Designing a minibinder for a putative membrane protein from Ignavibacterium

The target, possibly a single domain of this Ignavibacterium protein, has the sequence: MSKRIIYNYLSDDELLRISNTIKNVEKKTSAEILVVIKERRNFFERRKSIRELAEIEFQKSGITATKDRTGVLIFILLSDKQFYILADKKISDKIEQKILDNIANQMSNTFRSGNFSKGIIDCINSLSDILSKHFPILPDDIDEISNKVRFS

The starting binder, 86 residues long, has the sequence: QESERYYFNGEEVSAVQASWGPEGEEEEEEEEEEEEEEEEEEEEEKKDAGLSPRIRLIRKFLRRNRTLSIRELARPISRLDRLAAQ

Predicted starting complex, target first:
Amino acid sequence: MSKRIIYNYLSDDELLRISNTIKNVEKKTSAEILVVIKERRNFFERRKSIRELAEIEFQKSGITATKDRTGVLIFILLSDKQFYILADKKISDKIEQKILDNIANQMSNTFRSGNFSKGIIDCINSLSDILSKHFPILPDDIDEISNKVRFS
Amino acid sequence: QESERYYFNGEEVSAVQASWGPEGEEEEEEEEEEEEEEEEEEEEEKKDAGLSPRIRLIRKFLRRNRTLSIRELARPISRLDRLAAQ
């Protein structure tokens, strides 16, 4: 088995389970949840804060380019044993900071107990439950449209 | 644990930073493992033959990337195959 850091935390099956959890969230809410797991900083990133790294990944995802601003990022930096949850404008308007704080605290505690996949999945499901109430799925809200780029 | 609200892309966002490593610092020097990982990549591809198509693509993607966006793993297999080939 590879000596990649991520395999100390998550198996292939656990990664697939997390992926399927996100896929199921897309059926329940028009909001988008993104999980990014980064093993370590590269050479050009060694002085960047976790906030800066998370912002870069959020930007690269294209979720911040949607006019709705309804994305949530769960950014996990394994080398530093830190994570950063970032809720975009419309999520921030609907979800109190203390709700995000509680979710983060629960995820930290679950990670400390050695249950990394459970921590991530529980975080996703907690966010999904809240987001499905405020941002229910709409017929026009199709991910395939966001994945199809046109030049005109 | 640190909570913050600030402006990102011209709009106010909410965030929280947290950690799970209270014992201080795990060693963060892992350049040696990167060299071993390249050698193992060829062996891992050979071992993938019995795996499901999606798990094979996940492993291929991880061999090429140190940053995993799990949303991309939930995409159709054709999209994932493209990402794994980069």
């Amino acid at each position: 088995m590879s000596k990649r850091i991520i395999y100390n935390y998550l198996s292939d099956d656990e990664l697939l389970r997390i992926s399927n959890t996100i896929k199921n969230v897309e059926k329940k809410t028009s909001a988008e949840i993104l999980v990014v797991i980064k093993e370590r900083r590269n050479f050009f990133e060694r002085r960047k804060s976790i906030r800066e790294l998370a912002e870069i990944e959020f930007q690269k995802s294209g979720i911040t380019a949607t006019k709705d601003r309804t994305g949530v990022l769960i950014f996990i930096l394994l080398s530093d044993k830190q994570f950063y949850i970032l809720a975009d404008k419309k999520i921030s308007d609907k979800i109190e900071q203390k709700i995000l704080d509680n979710i983060a605290n629960q995820m930290s505690n679950t990670f400390r107990s050695g249950n990394f996949s459970k921590g991530i999945i529980d975080c996703i499901n907690s966010l999904s439950d809240i987001l499905s109430k405020h941002f229910p799925i709409l017929p026009d809200d199709i991910d395939e449209i966001s994945n199809k780029v046109r030049f005109s | 644990q640190e909570s913050e609200r600030y402006y990102f892309n011209g709009e106010e966002v909410s965030a929280v930073q947290a950690s799970w490593g209270p014992e201080g610092e795990e060693e963060e020097e892992e350049e040696e493992e990167e060299e071993e990982e390249e050698e193992e990549e060829e062996e891992e591809e050979k071992k993938d033959a019995g795996l499901s198509p999606r798990i094979r693509l996940i492993r291929k993607f991880l061999r090429r990337n140190r940053t995993l966006s799990i949303r991309e793993l939930a995409r159709p297999i054709s999209r994932l195959d493209r990402l794994a080939a980069q």

The site spans two exposed strand edges. The binder's second strand pairs with target F83 to A87, and its third with target V35 to E39, while binder helices lie along the target helix carrying D12, L15 and S19. All structures and outcomes here are computed predictions, and none comes from an experiment. Each variant is made by substitution in the best binder so far, called the reference, and is judged against it.

1. What does Q17→M do in the second strand, where the glutamine rests against target I50 and Y84? Predicted affinity is essentially unchanged, and the starting design remains the reference. Methionine touches the same residues, which suggests that this contact does not need the glutamine's amide.

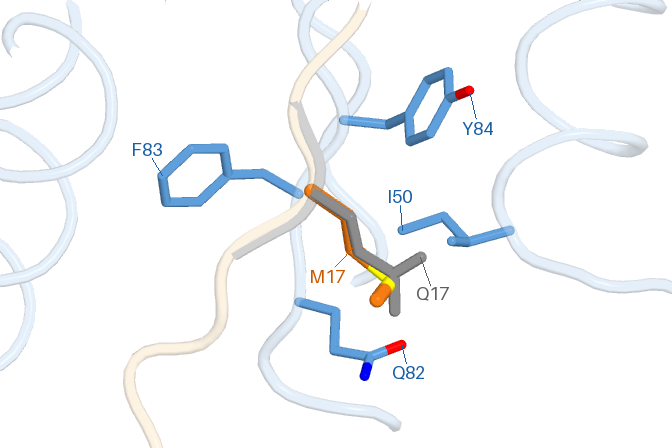
Q17→M, with the old side chain in gray, the new one in orange, and target I50, Q82, F83 and Y84 in blue. The close-ups each come from a single predicted structure, whose polar contacts are dashed; some don't hold up in repeat predictions, and the text doesn't count them.

2. What if Q17→M comes with S19→Q and S78→D, where binder S19 touches target Q82 and bonds through its backbone to S108 and R112, while binder S78 has no lasting partner? Predicted affinity rises sharply, and this variant becomes the reference. Q19 loses the S108 bond but hydrogen-bonds to the backbone of target D80, and D78, in the third helix, forms a salt bridge with target K23. Since methionine alone changes little, these polar contacts are the likely source of the gain, though their shares cannot be separated.

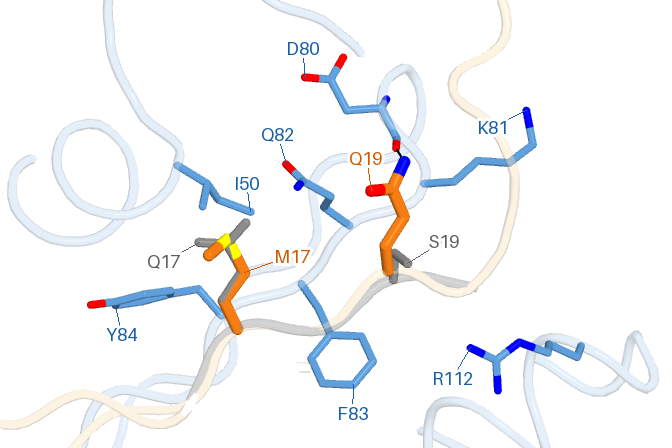
S19→Q and Q17→M, with target I50, D80, Q82, Y84 and R112.

3. How does the binder respond to E26→Q, which removes the charge from a loop residue lying against target I5? The substitution is predicted to be harmless, but brings no gain and is not kept. Glutamine makes no lasting contact, while neighboring binder E25 gains a salt bridge with target K81, perhaps in compensation.

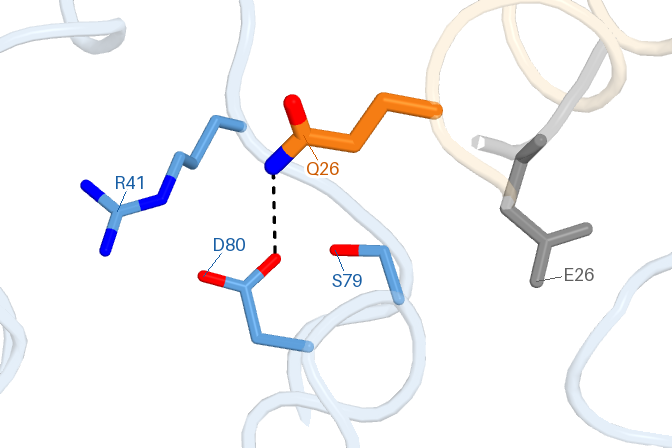
E26→Q near target R41, S79 and D80, with the old binder overlaid on the new pose.

4. Binder E4 hydrogen-bonds to target Y84, binder E12 grazes target K89 and S92, and binder V16 sits against target I85, L100 and A104. What follows from E4→I, E12→P and V16→K? The set is predicted to weaken binding and is dropped. K16 keeps the strand pairing and gains a salt bridge with target D101, but loses the side-chain contact with I85, and I4 holds no partner. A new charge pair may not repay those losses, and proline may also strain the strand.

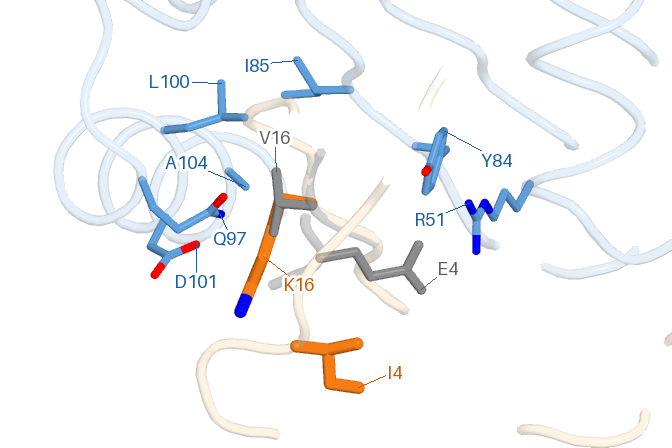
V16→K and E4→I, with target Y84, I85, L100, D101 and A104.

5. What about G21→P, E40→Q and L68→R, where the first two positions only brush the target, and L68 touches target L15 and I37 and pairs with the I37 backbone? Predicted affinity falls steeply, so the reference stands. P21 meets target K81 and Q40 has no steady contact, while R68 gives up both the leucine's packing and its backbone bond. A charge in that nonpolar spot is a plausible cause, although the proline could contribute.

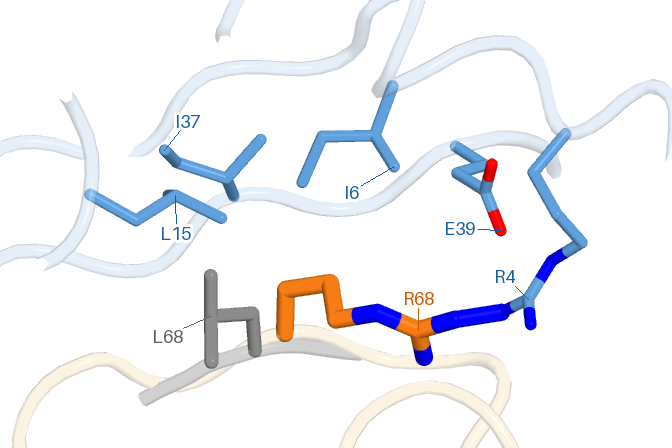
L68→R among target R4, I6, L15, I37 and E39.

6. Binder L73, in the third helix, only skims target L15. What comes of enlarging it with L73→F? The substitution is predicted to be harmful and is left behind. The ring does reach target L15 and S19, but binder M17 parts from target I50, and binder I58 from target D12. Making room for it may disturb the fit elsewhere.

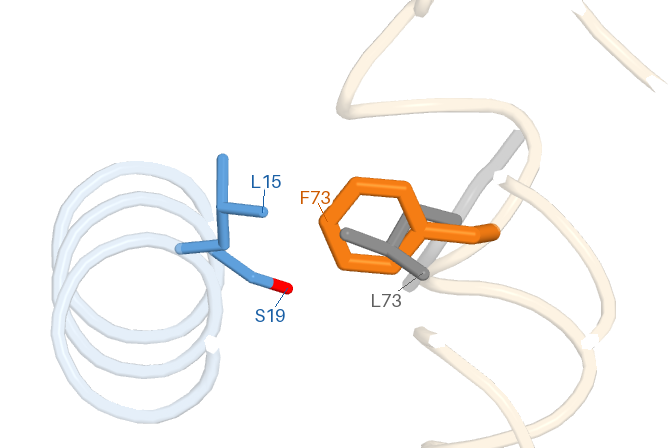
L73→F beside target L15 and S19.

7. Does E40→Y matter in the first helix, where the glutamate makes glancing contact with target M1 and S2? Predicted affinity holds level, and the reference stays. Tyrosine lies against both residues and hydrogen-bonds to the S2 backbone. Chain ends are often mobile, which may be why these contacts earn so little.

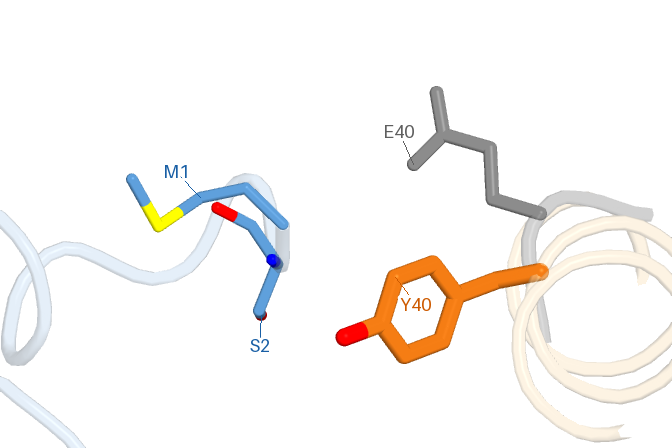
E40→Y beside target M1 and S2.

8. Binder I70, in the third helix, sits among target I18, S19, I22 and V35 and bonds to the V35 backbone. What happens with I70→F? It is predicted to strengthen binding, and the variant becomes the reference. Phenylalanine preserves those contacts and extends to target L15 and I37, while binder D81 gains a salt bridge with target K23. Binder I58 and L68 lose some packing, but the ring probably fills the hydrophobic space between target helix and strand more completely.

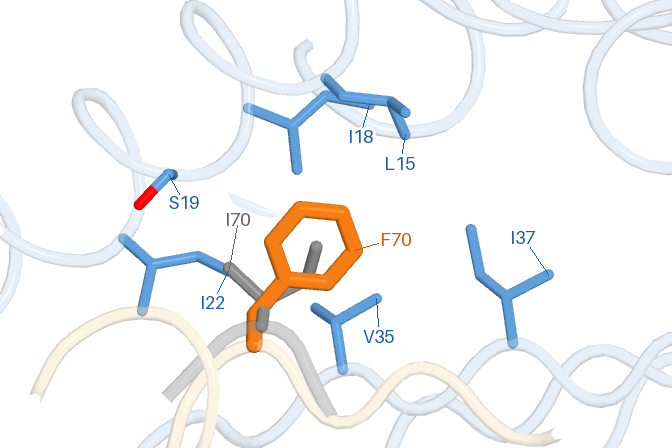
I70→F among target L15, I18, S19, I22, V35 and I37.

9. What is the effect of F8→L in the first strand, where the ring lies across target E55, F58, Q59 and T64 and the backbone bonds to target R69? It is predicted to be tolerated, with no gain to carry forward. Of those contacts, leucine retains only the one with E55. The contacts do not explain why the loss costs so little.

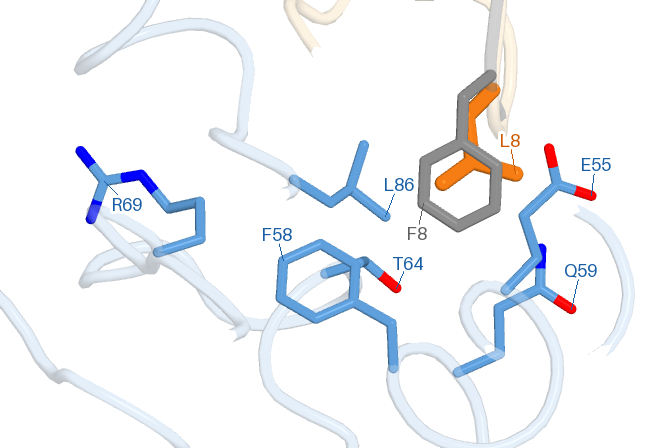
F8→L with target E55, F58, Q59, T64 and R69.

10. In the current reference, binder E26 touches target I5, Y9 and S79, hydrogen-bonds to Y9 and forms a salt bridge with target K81. How does E26→F fare? Predicted affinity hardly moves, and glutamate stays. The ring merely grazes target D80. As with glutamine, giving up the glutamate's contacts has little effect, suggesting a loop that can settle in several ways.

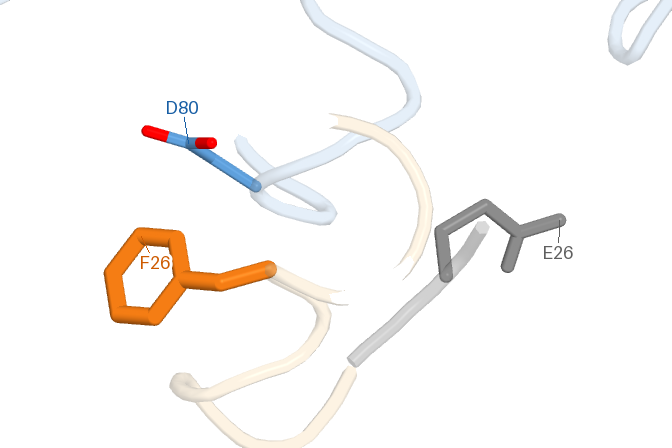
E26→F near target D80, with the old binder overlaid on the new pose.

11. Binder R66, in a loop, holds target E39 by a salt bridge and a backbone bond, yet lies near the positive charges of target R4 and R40. What does R66→K change? It is predicted to be harmless, and the reference is retained. Lysine makes only faint contact with target R4 and I37 to E39. Attraction and repulsion may be lost together and roughly cancel.

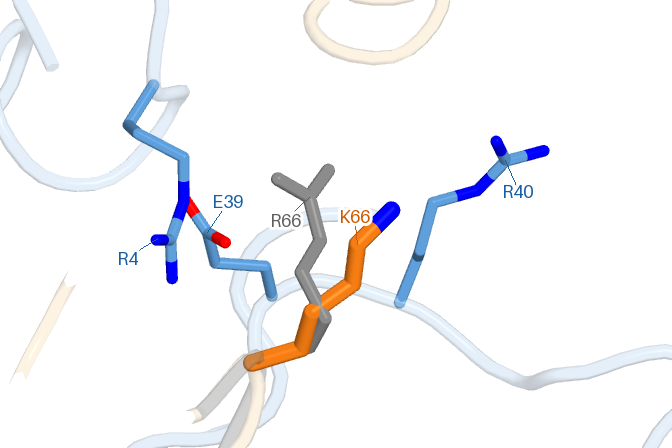
R66→K with target R4, E39 and R40.

12. What do R5→P, E12→D and E31→L do, given that R5 skims target S92 and Q97, E12 skims target K89 and S92, and E31 has no regular partner? Together they are predicted to be damaging, and none is kept. The new residues make little or no contact, but binder Q1 loses its hydrogen bonds to target D101 and N105, and binder S3 its bond to D101. Proline, which lacks a backbone NH, may distort the first strand, though this variant does not isolate it.

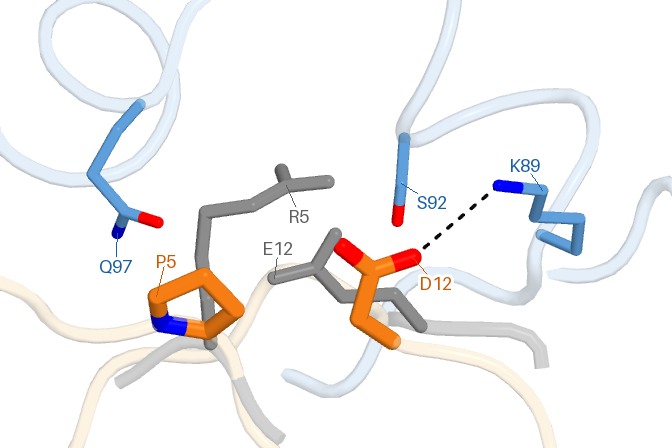
E12→D and R5→P, with target K89, S92 and Q97.

13. Binder E26 lies by target Y9 and K81, binder E44 has no lasting contact, and binder L68 pairs with the backbone of target I37. Where do E26→V, E44→F and L68→P lead? Predicted affinity falls a long way, and the variant is discarded. V26 just brushes target D80, F44 and P68 find no partner, and the binder shifts, losing hydrogen bonds to target R4, V35 and K38. Proline breaking the third strand's pairing is the likeliest explanation, especially as position 26 accepts other residues.

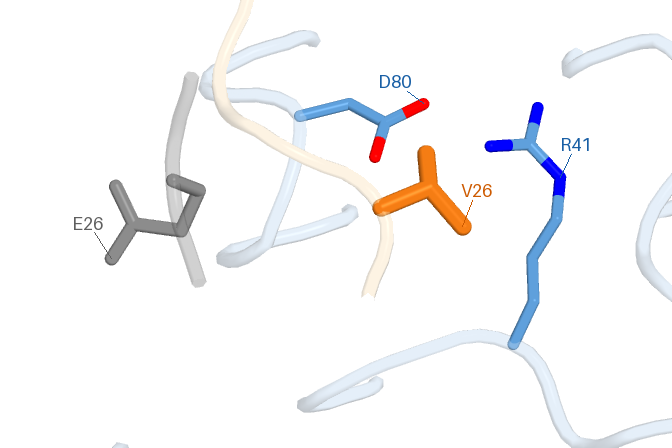
E26→V near target R41 and D80, with the old binder overlaid on the new pose.

14. What of S69→H in the third strand, where serine lightly meets target V35 and V36? It is predicted to weaken binding, so serine stays. Histidine rests on target V36 and hydrogen-bonds to target E57, while the salt bridge from binder D81 to target K23 disappears. That loss may contribute, but the local contacts do not account for the decline.

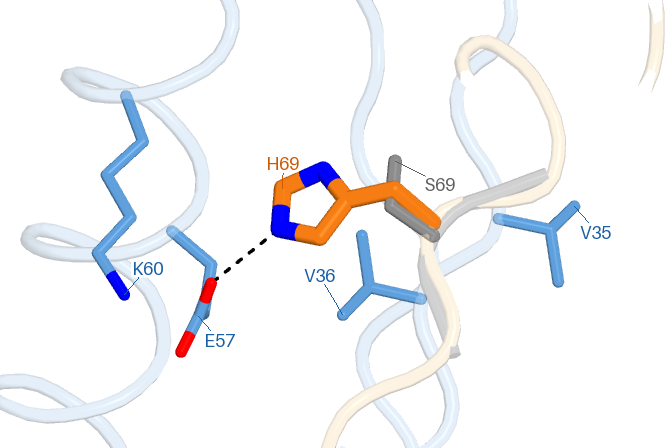
S69→H with target V35, V36, E57 and K60.

15. Binder Q1 bonds to the backbone of target D101 and N105, binder E4 engages target R51 and Y84, and the hydroxyl of binder S14 bonds to target S92. How do Q1→T, E4→V and S14→L compare? They are predicted to be harmful and are not adopted. T1 bonds to target N105, V4 loses the glutamate's partners, and L14 keeps its backbone bonds while touching target S92 and I95 to Q97. The added packing apparently fails to replace the polar contacts, though no single substitution can be blamed.

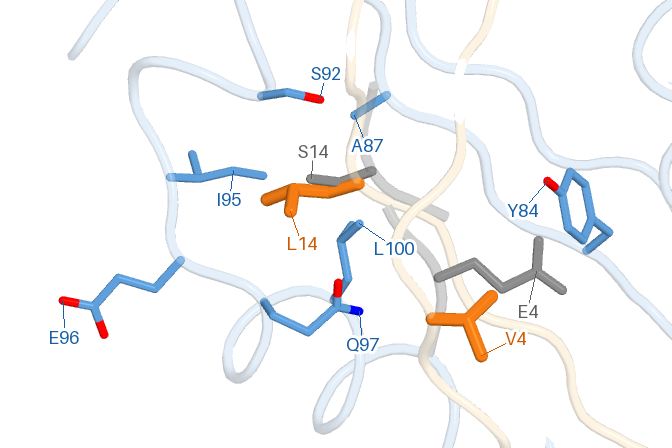
S14→L and E4→V, with target Y84, S92, I95, E96 and Q97.

16. Just past the second strand, binder W20 sits among target Y9, I76, L78, F83, F111 and F116 and pairs with the backbone of target K81. What results from W20→Q? The substitution is predicted to be severely damaging, and tryptophan remains. Glutamine holds no steady contact, the pose moves, and even binder Q1 and S3 lose contacts. The large ring appears to anchor the binder in a hydrophobic pocket that a smaller, polar side chain cannot fill.

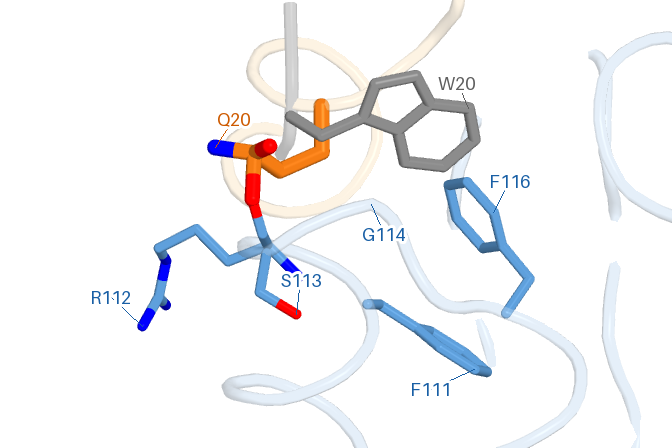
W20→Q near target F111, R112 and F116, with the old binder overlaid on the new pose.

17. Binder S3 contacts target Q97 and D101, binder L62 lies on target I6 and Y7 with a backbone bond to R4, and binder L68 pairs with target I37. What happens with S3→T, L62→Q and L68→Y? Predicted affinity falls greatly, leaving the reference in place. T3 keeps the serine's contacts, and Y68 stays paired while reaching target R4, I6 and E39. However, Q62 comes away, and binder R54 and I55 lose their packing. The second helix seems to loosen, whether from the missing leucine, the bulky tyrosine or both.

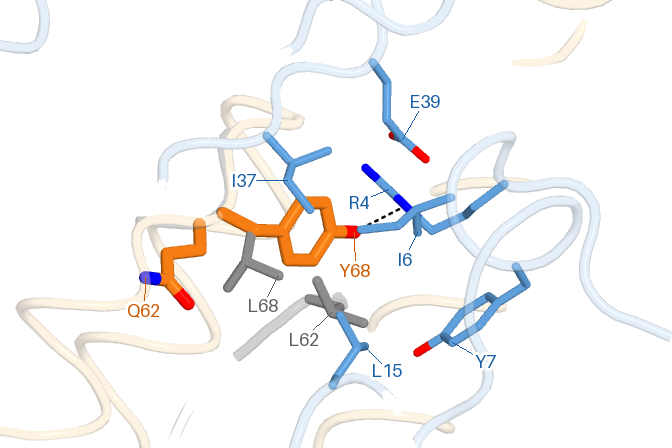
L68→Y and L62→Q, with target R4, I6, Y7, I37 and E39.

18. Binder A18 pairs with the backbone of target F83 and also rests against that residue. Does A18→V make a difference? It is predicted to be tolerated, without displacing the reference. Valine makes the same contacts, so there seems to be room for a branched side chain but little extra surface for it to cover.

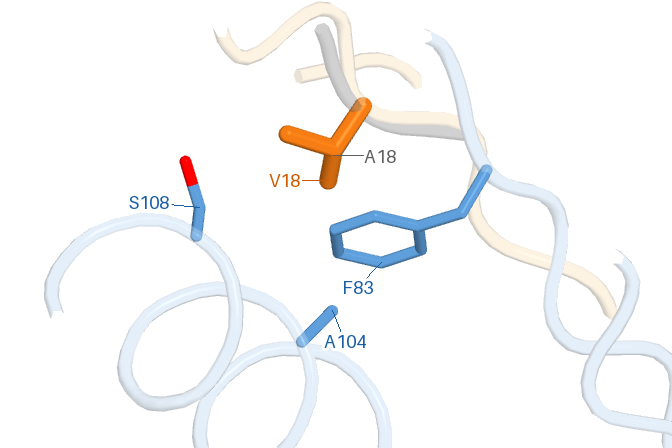
A18→V with target F83, A104 and S108.

19. Binder E4 engages target R51 and Y84, binder I58 covers target L15 and L16, and binder F70 lies between the target's helix and strand. What do E4→Y, I58→N and F70→N bring? They are predicted to weaken binding substantially and are rejected. Y4 keeps only packing against Y84, N58 loses contact, and the pose shifts. N70 bonds to the backbone of target I33 and V35 but abandons most of the ring's neighbors. Lost hydrophobic burial is a likely cause, though the effects are not separated.

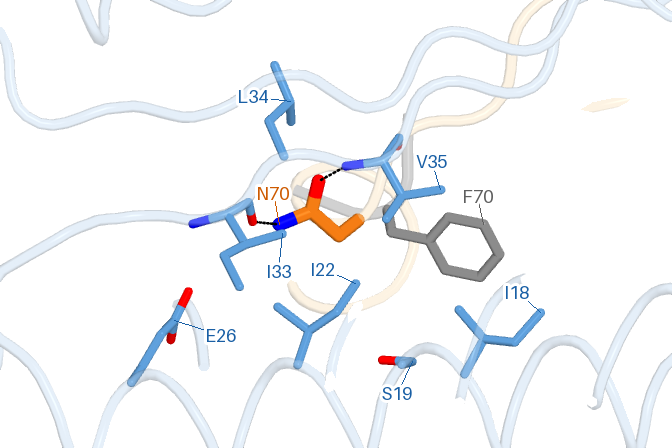
F70→N with target I18, I22, I33, L34 and V35.

The best design carries Q17→M, S19→Q, I70→F and S78→D, and its predicted affinity is far above that of the start. Its sequence is: QESERYYFNGEEVSAVMAQWGPEGEEEEEEEEEEEEEEEEEEEEEKKDAGLSPRIRLIRKFLRRNRTLSFRELARPIDRLDRLAAQ

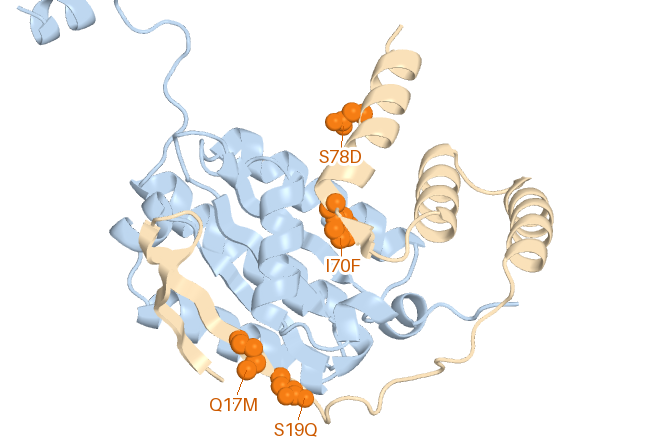
The final complex, with the target in pale blue, the binder in pale orange, and side chains that differ from the start as orange spheres.

What, then, does this target want from a binder? The predictions favor backbone pairing along both strand edges, each supported by a large hydrophobic side chain. The clearest evidence comes from single substitutions: tryptophan at binder position 20, in the pocket around target F83 and F111, and phenylalanine at position 70, between the target's L15 to I22 helix and V35 to I37 strand. Aliphatic residues at binder positions 16, 58, 62 and 68 and glutamate at 4 also appear favored, although these are changed only in combinations.

Around those anchors, the predictions favor the set containing binder Q19, which reaches the backbone of target D80, and binder D78, whose negative charge faces target K23. Binder positions 8, 17, 18, 26, 40 and 66 accept the single replacements tried, with little predicted effect.

The predictions argue against polar or charged residues at the hydrophobic contacts, against the bulkier replacements tried at binder positions 69 and 73 and, less certainly, against proline within the strands. A new contact alone is no assurance of higher predicted affinity, so each substitution is best judged by what happens across the whole interface.